# Nanobody Side Chains at the Surface of a VOC Domain-Containing Protein

The target was a VOC domain-containing protein from Actinomycetes.

Target sequence: MGSPFAWYDLTTTTDDADNVRTFYSDLLGWTIAPADGSGPYLGWIMDGEQPWAAIVEADTAATGRWVPYVQVEDLDKAVEQATALGATVVAGKTDGPAGTAVTISDPGGAVLALWTPYPGKP

Starting nanobody, numbered sequentially: QVQLQESGGGLVQAGGSLRLSCAGSGRTSSIKYMAWFRQAPGKEREFVSSIDLSGGSPVYRDSVKGRFTIARDNAANAVYLQMNSLKPEDTAVYYCAASRGKYAPDYWGQGTQVTVSS

Predicted starting complex, target first:
């Protein structure tokens, strides 16, 4: 039985990034690759040559979180349904290499990203 | 580490065409997606097009469909963006991005300027 979460953002500040990287590498033995300095990425958490999470700069009250990604079939409908169920949108649509995400906070305050692939991809 | 190099930007009149190129070098064997993003002054970086290097269909933002074509050369981990019927609204710095997975671009090029004059 696999997890419905296939990706994670670990949000931190630039000031905390070295300590966060060291914390997980020392505690859990994770291999953390440096980012190239483009955009908000501060590092990549690796399983061999494949990343499974990004360490992402957050410049708001959203820092210090693990943000899992879950795939949905229709992003606009999922966000509408989530809002009707008591979620709030904490970050609007953000395009990645293969799809779009919206980050929400559930009614209990937990944060997750709803993600859908671009149309026409299997 | 992967390095991406864009080329082909420049100044062009509205209605004209440009072809952008992006070549990847370094440890490219794990790259699964290559994409183009663009950023106009004072605006956020936005998605333009992407291609799945395993042979998937290309994807385009709605505003460029029918005008732009992305194509790949897997042997060189290179992608091209053919931009036709250019409009002043297409003026931006265009960035090549490469990704080991679906969710985040791992690597970015330095960008190439495209300016479309009326």
């Amino acid at each position: 039985m696999g997890s419905p979460f296939a990706w994670y953002d670990l949000t931190t500040t630039t000031d905390d990034a070295d300590n966060v990287r060291t914390f997980y590498s020392d505690l859990l033995g994770w291999t953390i690759a440096p980012a190239d300095g483009s955009g908000p990425y501060l590092g990549w958490i690796m399983d061999g040559e494949q990343p499974w999470a990004a360490i992402v700069e957050a410049d708001t009250a959203a820092t210090g979180r693990w943000v899992p990604y879950v795939q949905v079939e229709d992003l606009d409908k999922a966000v509408e349904q989530a809002t009707a169920l008591g979620a709030t949108v904490v970050a609007g649509k953000t395009d990645g290499p293969a799809g779009t995400a919206v980050t929400i906070s559930d009614p209990g305050g937990a944060v997750l990203a709803l993600w859908t692939p671009y149309p026409g991809k299997p | 580490q992967v390095q991406l190099q864009e080329s082909g930007g420049g100044l062009v009149q509205a209605g004209g065409s440009l072809r952008l190129s992006c070549a990847g070098s370094g440890r490219t064997s794990s790259i699964k997606y290559m994409a183009w993003f663009r950023q106009a002054p004072g605006k956020e970086r936005e998605f333009v097009s992407s291609i799945d290097l395993s042979g998937g269909s290309p994807v385009y933002r709605d505003s460029v469909k029918g005008r732009f074509t992305i194509a790949r050369d897997n042997a060189a981990n290179a992608v091209y963006l053919q931009m036709n019927s250019l409009k002043p609204e297409d003026t931006a710095v265009y960035y090549c991005a490469a990704s080991r997975g679906k969710y985040a671009p791992d690597y970015w090029g330095q960008g190439t300027q495209v300016t479309v004059s009326s």

All structures and outcomes here were computed, and every statement about binding rests on prediction rather than measurement.

## 1. S30H and A104M

The first mutant, S30H with A104M, came out behind the starting baseline in the prediction. Binder Ser30, in CDR1, had only grazed target Gln50, whereas Ala104, in CDR3, had rested against target Tyr41 and Trp44. Methionine may have been too long for that aromatic corner, but the mutant could not be placed reliably and neither swap was tested alone.

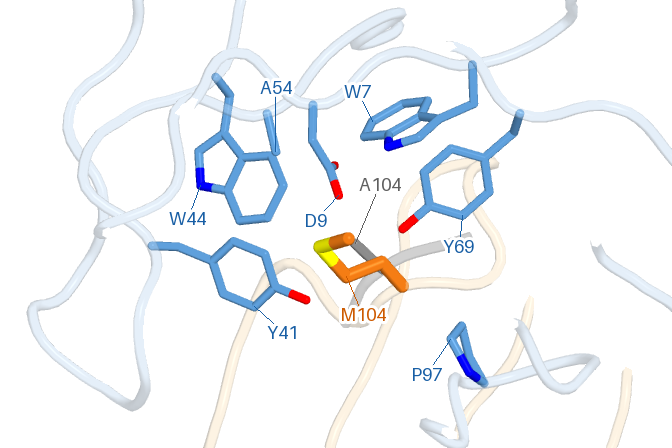
A104M laid onto the baseline pose near target Tyr41 and Trp44, with the old side chain gray, the new one orange and target residues blue. Throughout, dashed lines are the polar contacts of just the one model drawn; the description keeps to bonds found in a majority of the models.

## 2. S30D and Y103Q

With S30D and Y103Q, predicted affinity decreased. Binder Tyr103, in CDR3, had packed against target Ala6, Trp7, Tyr69 and Trp115, a largely aromatic cluster on the strands. Polar glutamine probably could not replace that ring, although the pose was uncertain and the new CDR1 charge may also have mattered.

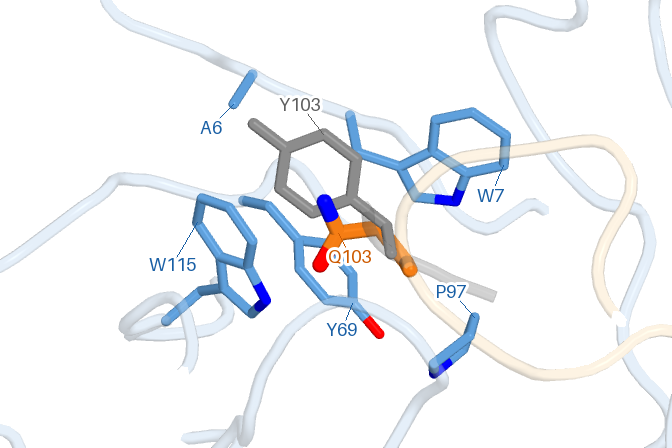
Y103Q among target Ala6, Trp7, Tyr69 and Trp115.

## 3. A104G and Y107F

The pairing of A104G and Y107F fell behind in the prediction and gave no dependable pose. Glycine removed the methyl group that had met target Tyr41 and Trp44, while phenylalanine removed a CDR3 hydroxyl from a residue only brushing target Asp36. Lost packing or a floppier loop could explain the result.

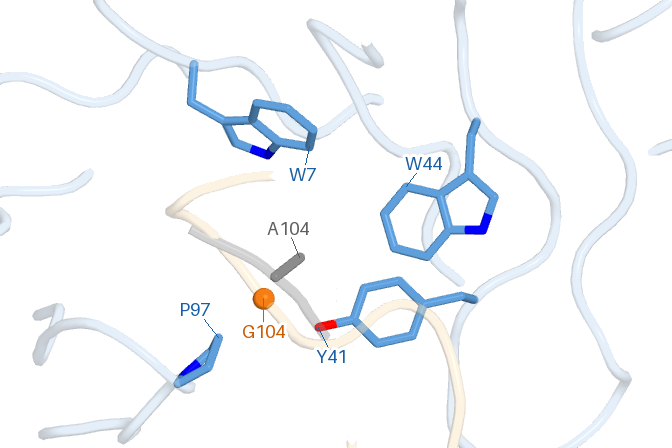
A104G beside target Tyr41 and Trp44.

## 4. R100V and Y103F

Predicted affinity dropped for R100V with Y103F. Binder Arg100, in CDR3, had lain against target Met46 and Pro51, which short valine might not reach. Phenylalanine kept the ring at 103 but lacked its hydroxyl. Without a trustworthy pose, the two effects could not be separated.

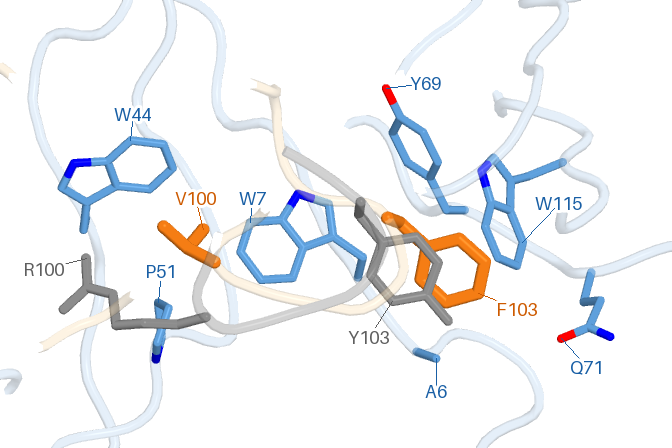
Y103F and R100V with target Trp7, Pro51, Tyr69 and Trp115.

## 5. Y33F and R100V

Combining Y33F with R100V also lowered predicted affinity and left the binding geometry unresolved. Binder Tyr33, in CDR1, had packed on target Ala98. Both mutants containing Val100 had now lost ground, which implicated the shortened side chain, though each also lacked a tyrosine hydroxyl.

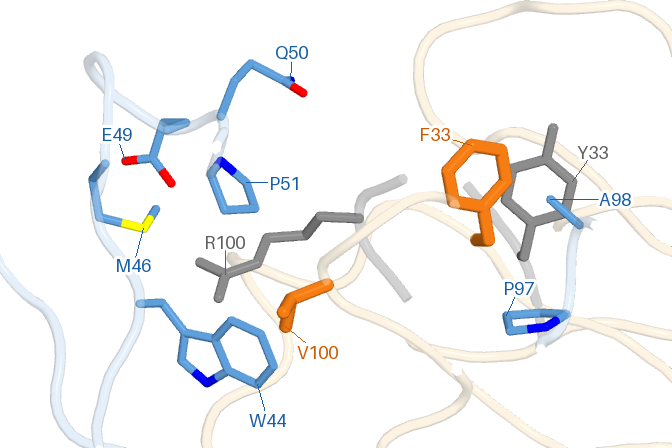
R100V and Y33F near target Met46, Pro51 and Ala98.

## 6. S99R and G101Y

The CDR3 mutant carrying S99R and G101Y finished behind in the prediction. Binder Ser99 had packed on target Pro97, and Gly101 had lightly touched the same residue. Two large side chains may have crowded this target loop, but no reliable pose was available to show it.

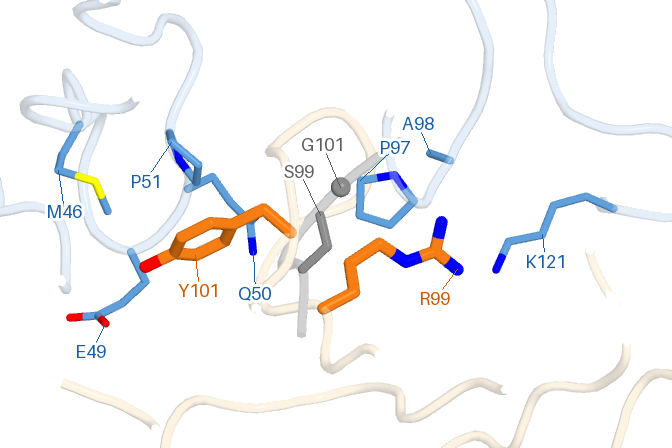
S99R and G101Y around target Pro97 and Ala98.

## 7. Y103E

On its own, Y103E caused a large decrease in predicted affinity, and the nanobody could no longer be placed with confidence. A carboxylate is costly to strip of water and was presumably a poor partner for target Ala6, Trp7, Tyr69 and Trp115. This single swap tied the loss directly to binder position 103.

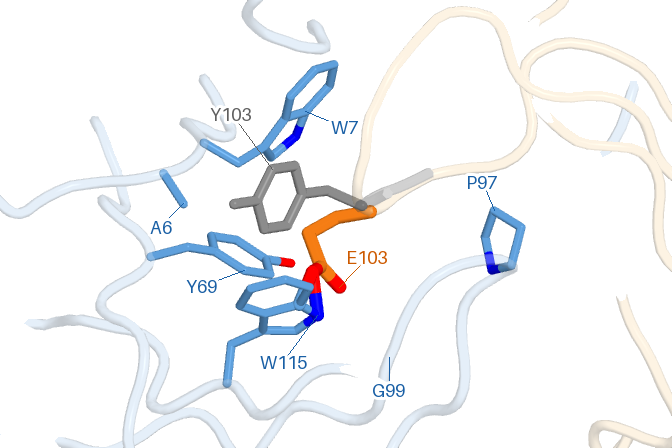
Y103E with target Ala6, Trp7, Tyr69 and Trp115.

## 8. Y103M and P105M

Two swaps to methionine, Y103M and P105M, came out behind in the prediction, with an uncertain pose. Binder Pro105, in CDR3, had contacted target Tyr41 and Pro97. Hydrophobic character alone may not have substituted for the flat ring at 103, although the longer chain at 105 could also have contributed.

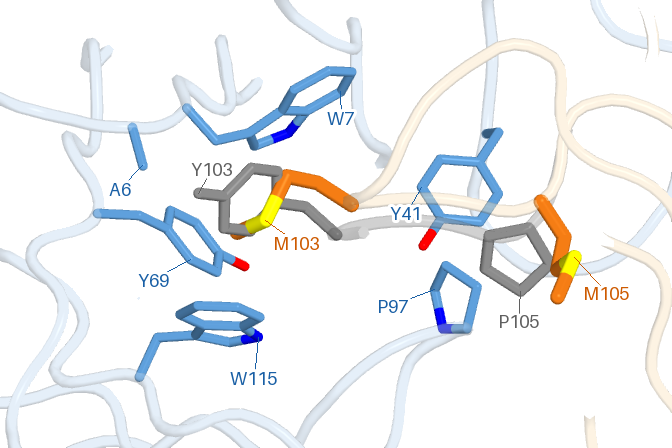
Y103M and P105M near target Trp7, Tyr41, Pro97 and Trp115.

## 9. D106E

With D106E, predicted affinity increased, and this mutant became the baseline. Binder Asp106, in CDR3, had only skimmed target Asp36, Trp44 and Pro51, whereas Glu106 packed against Trp44. Since the charge was unchanged, the benefit probably came from an extra methylene reaching the indole ring.

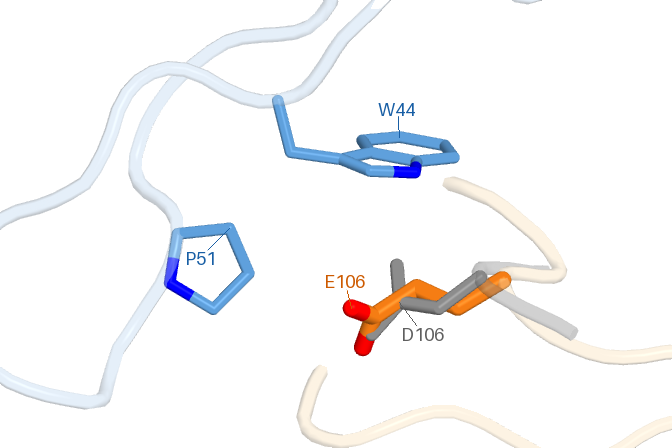
D106E beside target Trp44 and Pro51.

## 10. Y33F and Y103H

Y33F together with Y103H fell far behind the Glu106 baseline in the prediction and yielded no credible pose. Histidine offered the target's aromatic cluster a smaller, more polar ring. That mismatch would fit the earlier results at 103, but the swap beside target Ala98 may have shared responsibility.

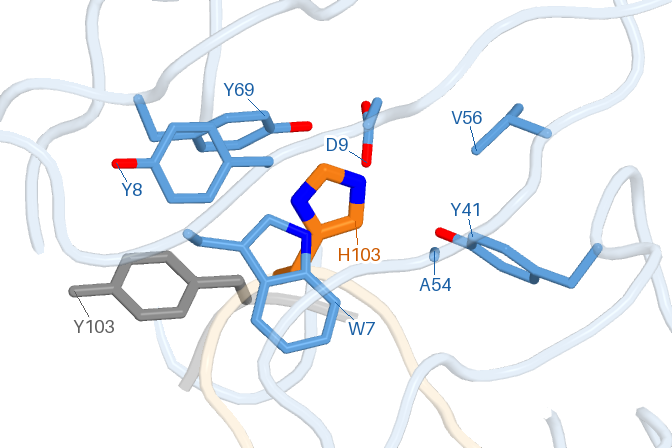
Y103H laid onto the baseline pose near target Trp7, Tyr41 and Tyr69.

## 11. D52Q and S99P

For D52Q with S99P, predicted affinity decreased sharply and the pose was undetermined. Binder Asp52, in CDR2, had been in slight contact with target Lys121, so glutamine removed a potentially complementary charge. Proline at 99 may also have distorted the CDR3 backbone next to target Pro97.

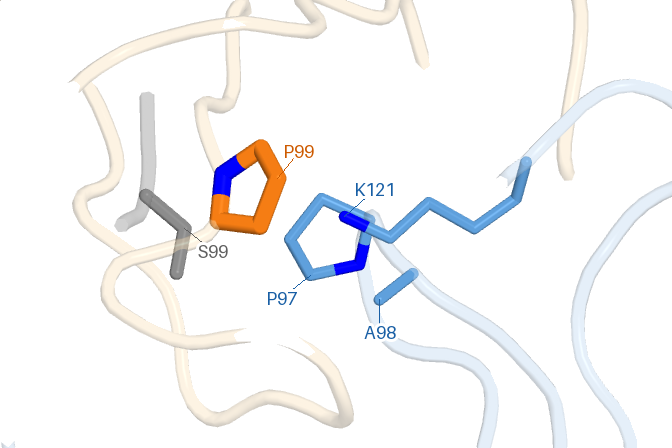
S99P near target Pro97, Ala98 and Lys121.

## 12. R27H and K102P

The mutant bearing R27H and K102P came out ahead in the prediction, and both swaps entered the baseline. In CDR1, His27 only grazed target Glu49, with which Arg27 had formed a salt bridge. In CDR3, Pro102 kept the backbone hydrogen bond to target Ala98 and the packing on Trp115, but no longer packed on Ala98.

Binder Phe37 and Ser99 also lost their packing on target Asp95 and Pro97, respectively. The contacts therefore did not explain the gain. Proline may have stiffened the loop in a suitable shape, though its effect was not isolated.

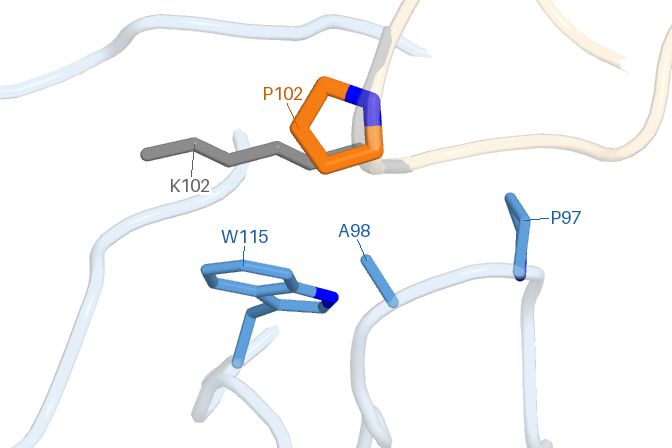
K102P with target Pro97, Ala98 and Trp115.

## 13. Y33N and R100I

A large fall in predicted affinity followed Y33N and R100I. In the baseline, binder Arg100 hydrogen-bonded to the backbone of target Glu49 and packed on Pro51. Isoleucine could not donate that side-chain bond, and asparagine offered target Ala98 no ring. Either loss might have mattered, as the mutant had no settled pose.

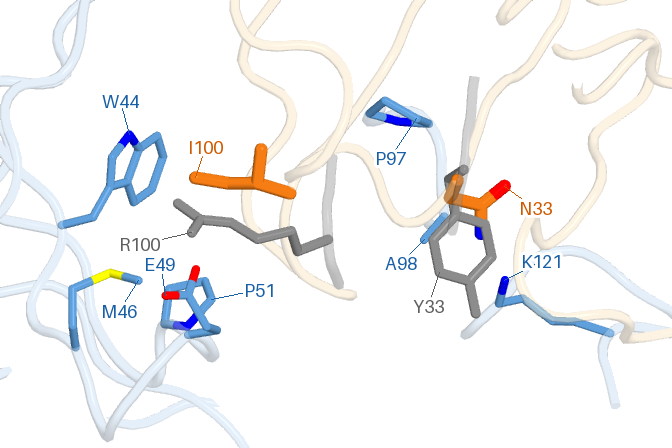
R100I and Y33N near target Glu49, Pro51 and Ala98.

## 14. S50N and R100D

S50N with R100D landed far behind in the prediction, again without a reliable pose. Binder Ser50, in CDR2, had hydrogen-bonded to the backbone of target Pro97, a geometry that longer asparagine might not reproduce. Aspartate at 100 shortened the side chain and may have been repelled by target Glu49.

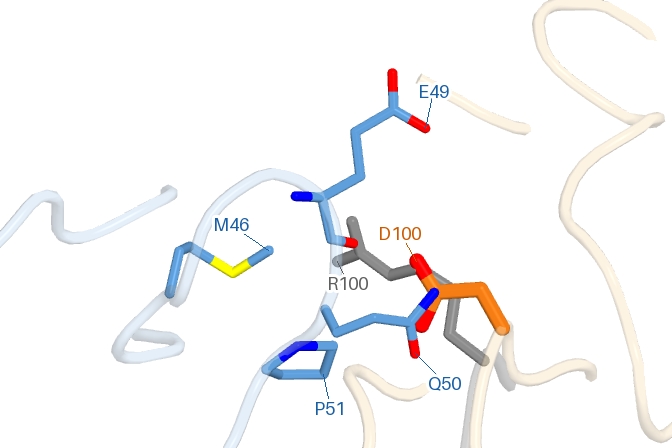
R100D laid onto the baseline pose near target Met46, Glu49 and Pro51.

## 15. S30R and Y107L

Predicted affinity decreased steeply with S30R and Y107L, and the pose became uncertain. Binder Ser30 and Tyr107 had made only marginal contact with target Gln50 and Asp36, respectively, so the old contacts did not account for a loss this large.

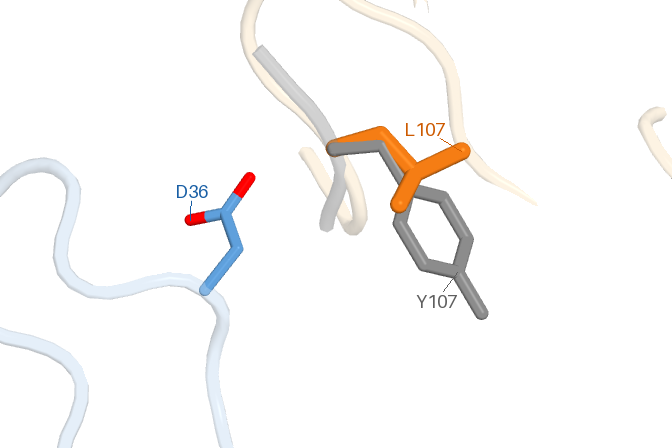
Y107L laid onto the baseline pose beside target Asp36.

## 16. G101T and P105V

Introducing G101T and P105V increased predicted affinity, and the baseline took up both. Binder Thr101 packed on target Trp7 and Pro51, where glycine had only brushed Pro97. Val105 packed on target Pro97, whereas Pro105 in the preceding baseline had contacted Tyr41.

Elsewhere, binder Lys32 gained a hydrogen bond to target Gln50, and Phe37 and Ser99 recovered their contacts with target Asp95 and Pro97. The compact, branched side chains plausibly filled gaps without crowding, but neither could be credited alone.

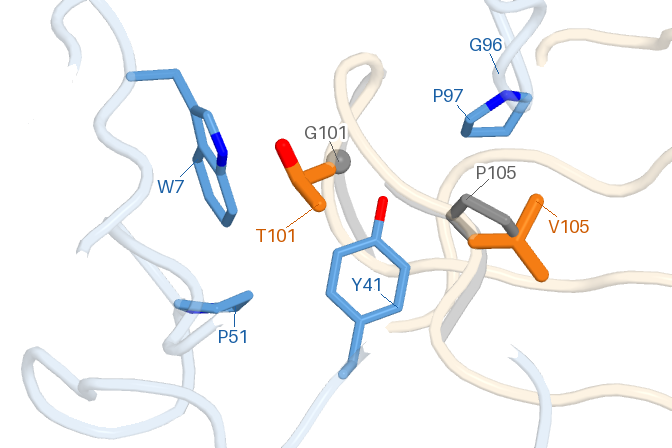
P105V and G101T among target Trp7, Tyr41, Pro51 and Pro97.

## 17. D52S and T101Y

The D52S and T101Y mutant came out far behind in the prediction. Binder Tyr101 still packed on target Trp7 and Pro51 and also reached Trp44. However, binder Ala104 lost its contact with Trp44, Arg100 lost a salt bridge to target Glu49, and Ser52 had no steady partner. The bulky ring may have displaced its neighbors, consistent with the earlier Tyr101 mutant, although the lost charge near target Lys121 was another possible cause.

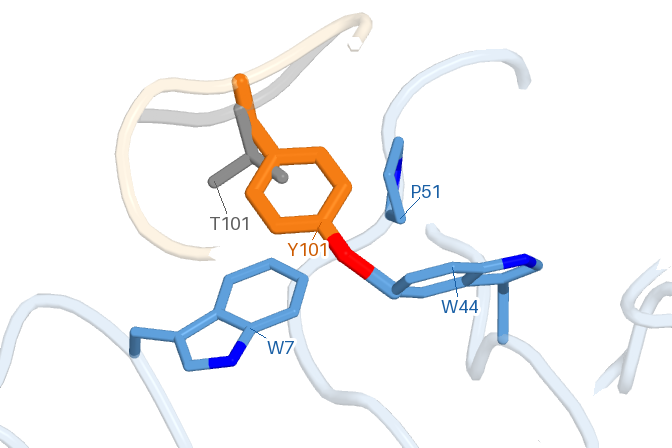
T101Y with target Trp7, Trp44 and Pro51.

## 18. Y107W

Y107W left predicted affinity essentially unchanged and was not carried forward. Like tyrosine, tryptophan only grazed target Asp36. Binder Asp52 gained a salt bridge to target Lys121 and Val59 packed on target Gly120, but these additions brought no evident predicted benefit.

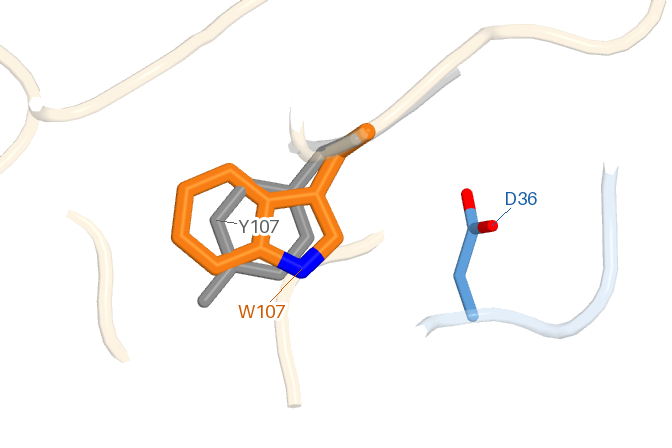
Y107W beside target Asp36.

## What the predictions favored

The best design was mutant 16, which carried R27H, G101T, K102P, P105V and D106E. It came out far ahead of the starting nanobody in the prediction, with a confidently modelled interface.

Final sequence: QVQLQESGGGLVQAGGSLRLSCAGSGHTSSIKYMAWFRQAPGKEREFVSSIDLSGGSPVYRDSVKGRFTIARDNAANAVYLQMNSLKPEDTAVYYCAASRTPYAVEYWGQGTQVTVSS

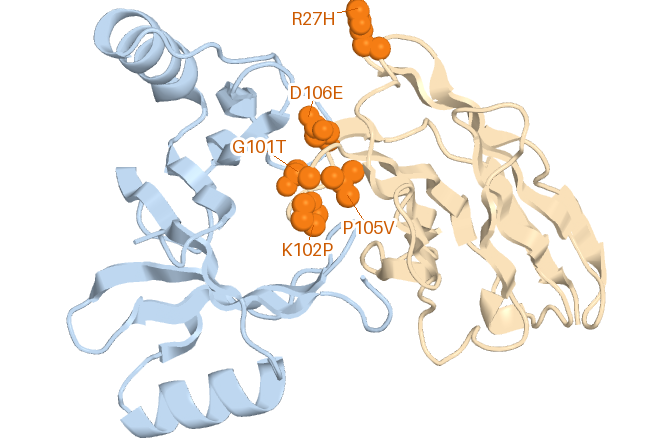
The final complex, with the target pale blue, the binder pale orange and side chains differing from the start as orange spheres.

CDR3 carried much of the interface. The predictions favored tyrosine at binder position 103, against target Ala6, Trp7, Tyr69 and Trp115, and a long cationic arginine at 100, beside target Glu49 and Pro51. Around these they favored compact residues: Ser99 and Val105 on target Pro97, Thr101 on Trp7 and Pro51, Pro102 at Ala98 and Trp115, and Ala104 on Tyr41 and Trp44. At 106, glutamate was preferred to aspartate beside target Trp44.

Outside CDR3, binder Lys32 and Ser50 supplied hydrogen bonds, while Tyr33, Phe37, Phe47, Val59 and Trp108 packed on target loops. The salt bridge from binder position 27 appeared dispensable.

The predictions most clearly disfavored glutamate at 103. From paired swaps, and so less certainly, they also argued against other replacements of Tyr103, shortening Arg100, altering Tyr33, and adding bulk at 99 or 104 or a large ring at 101.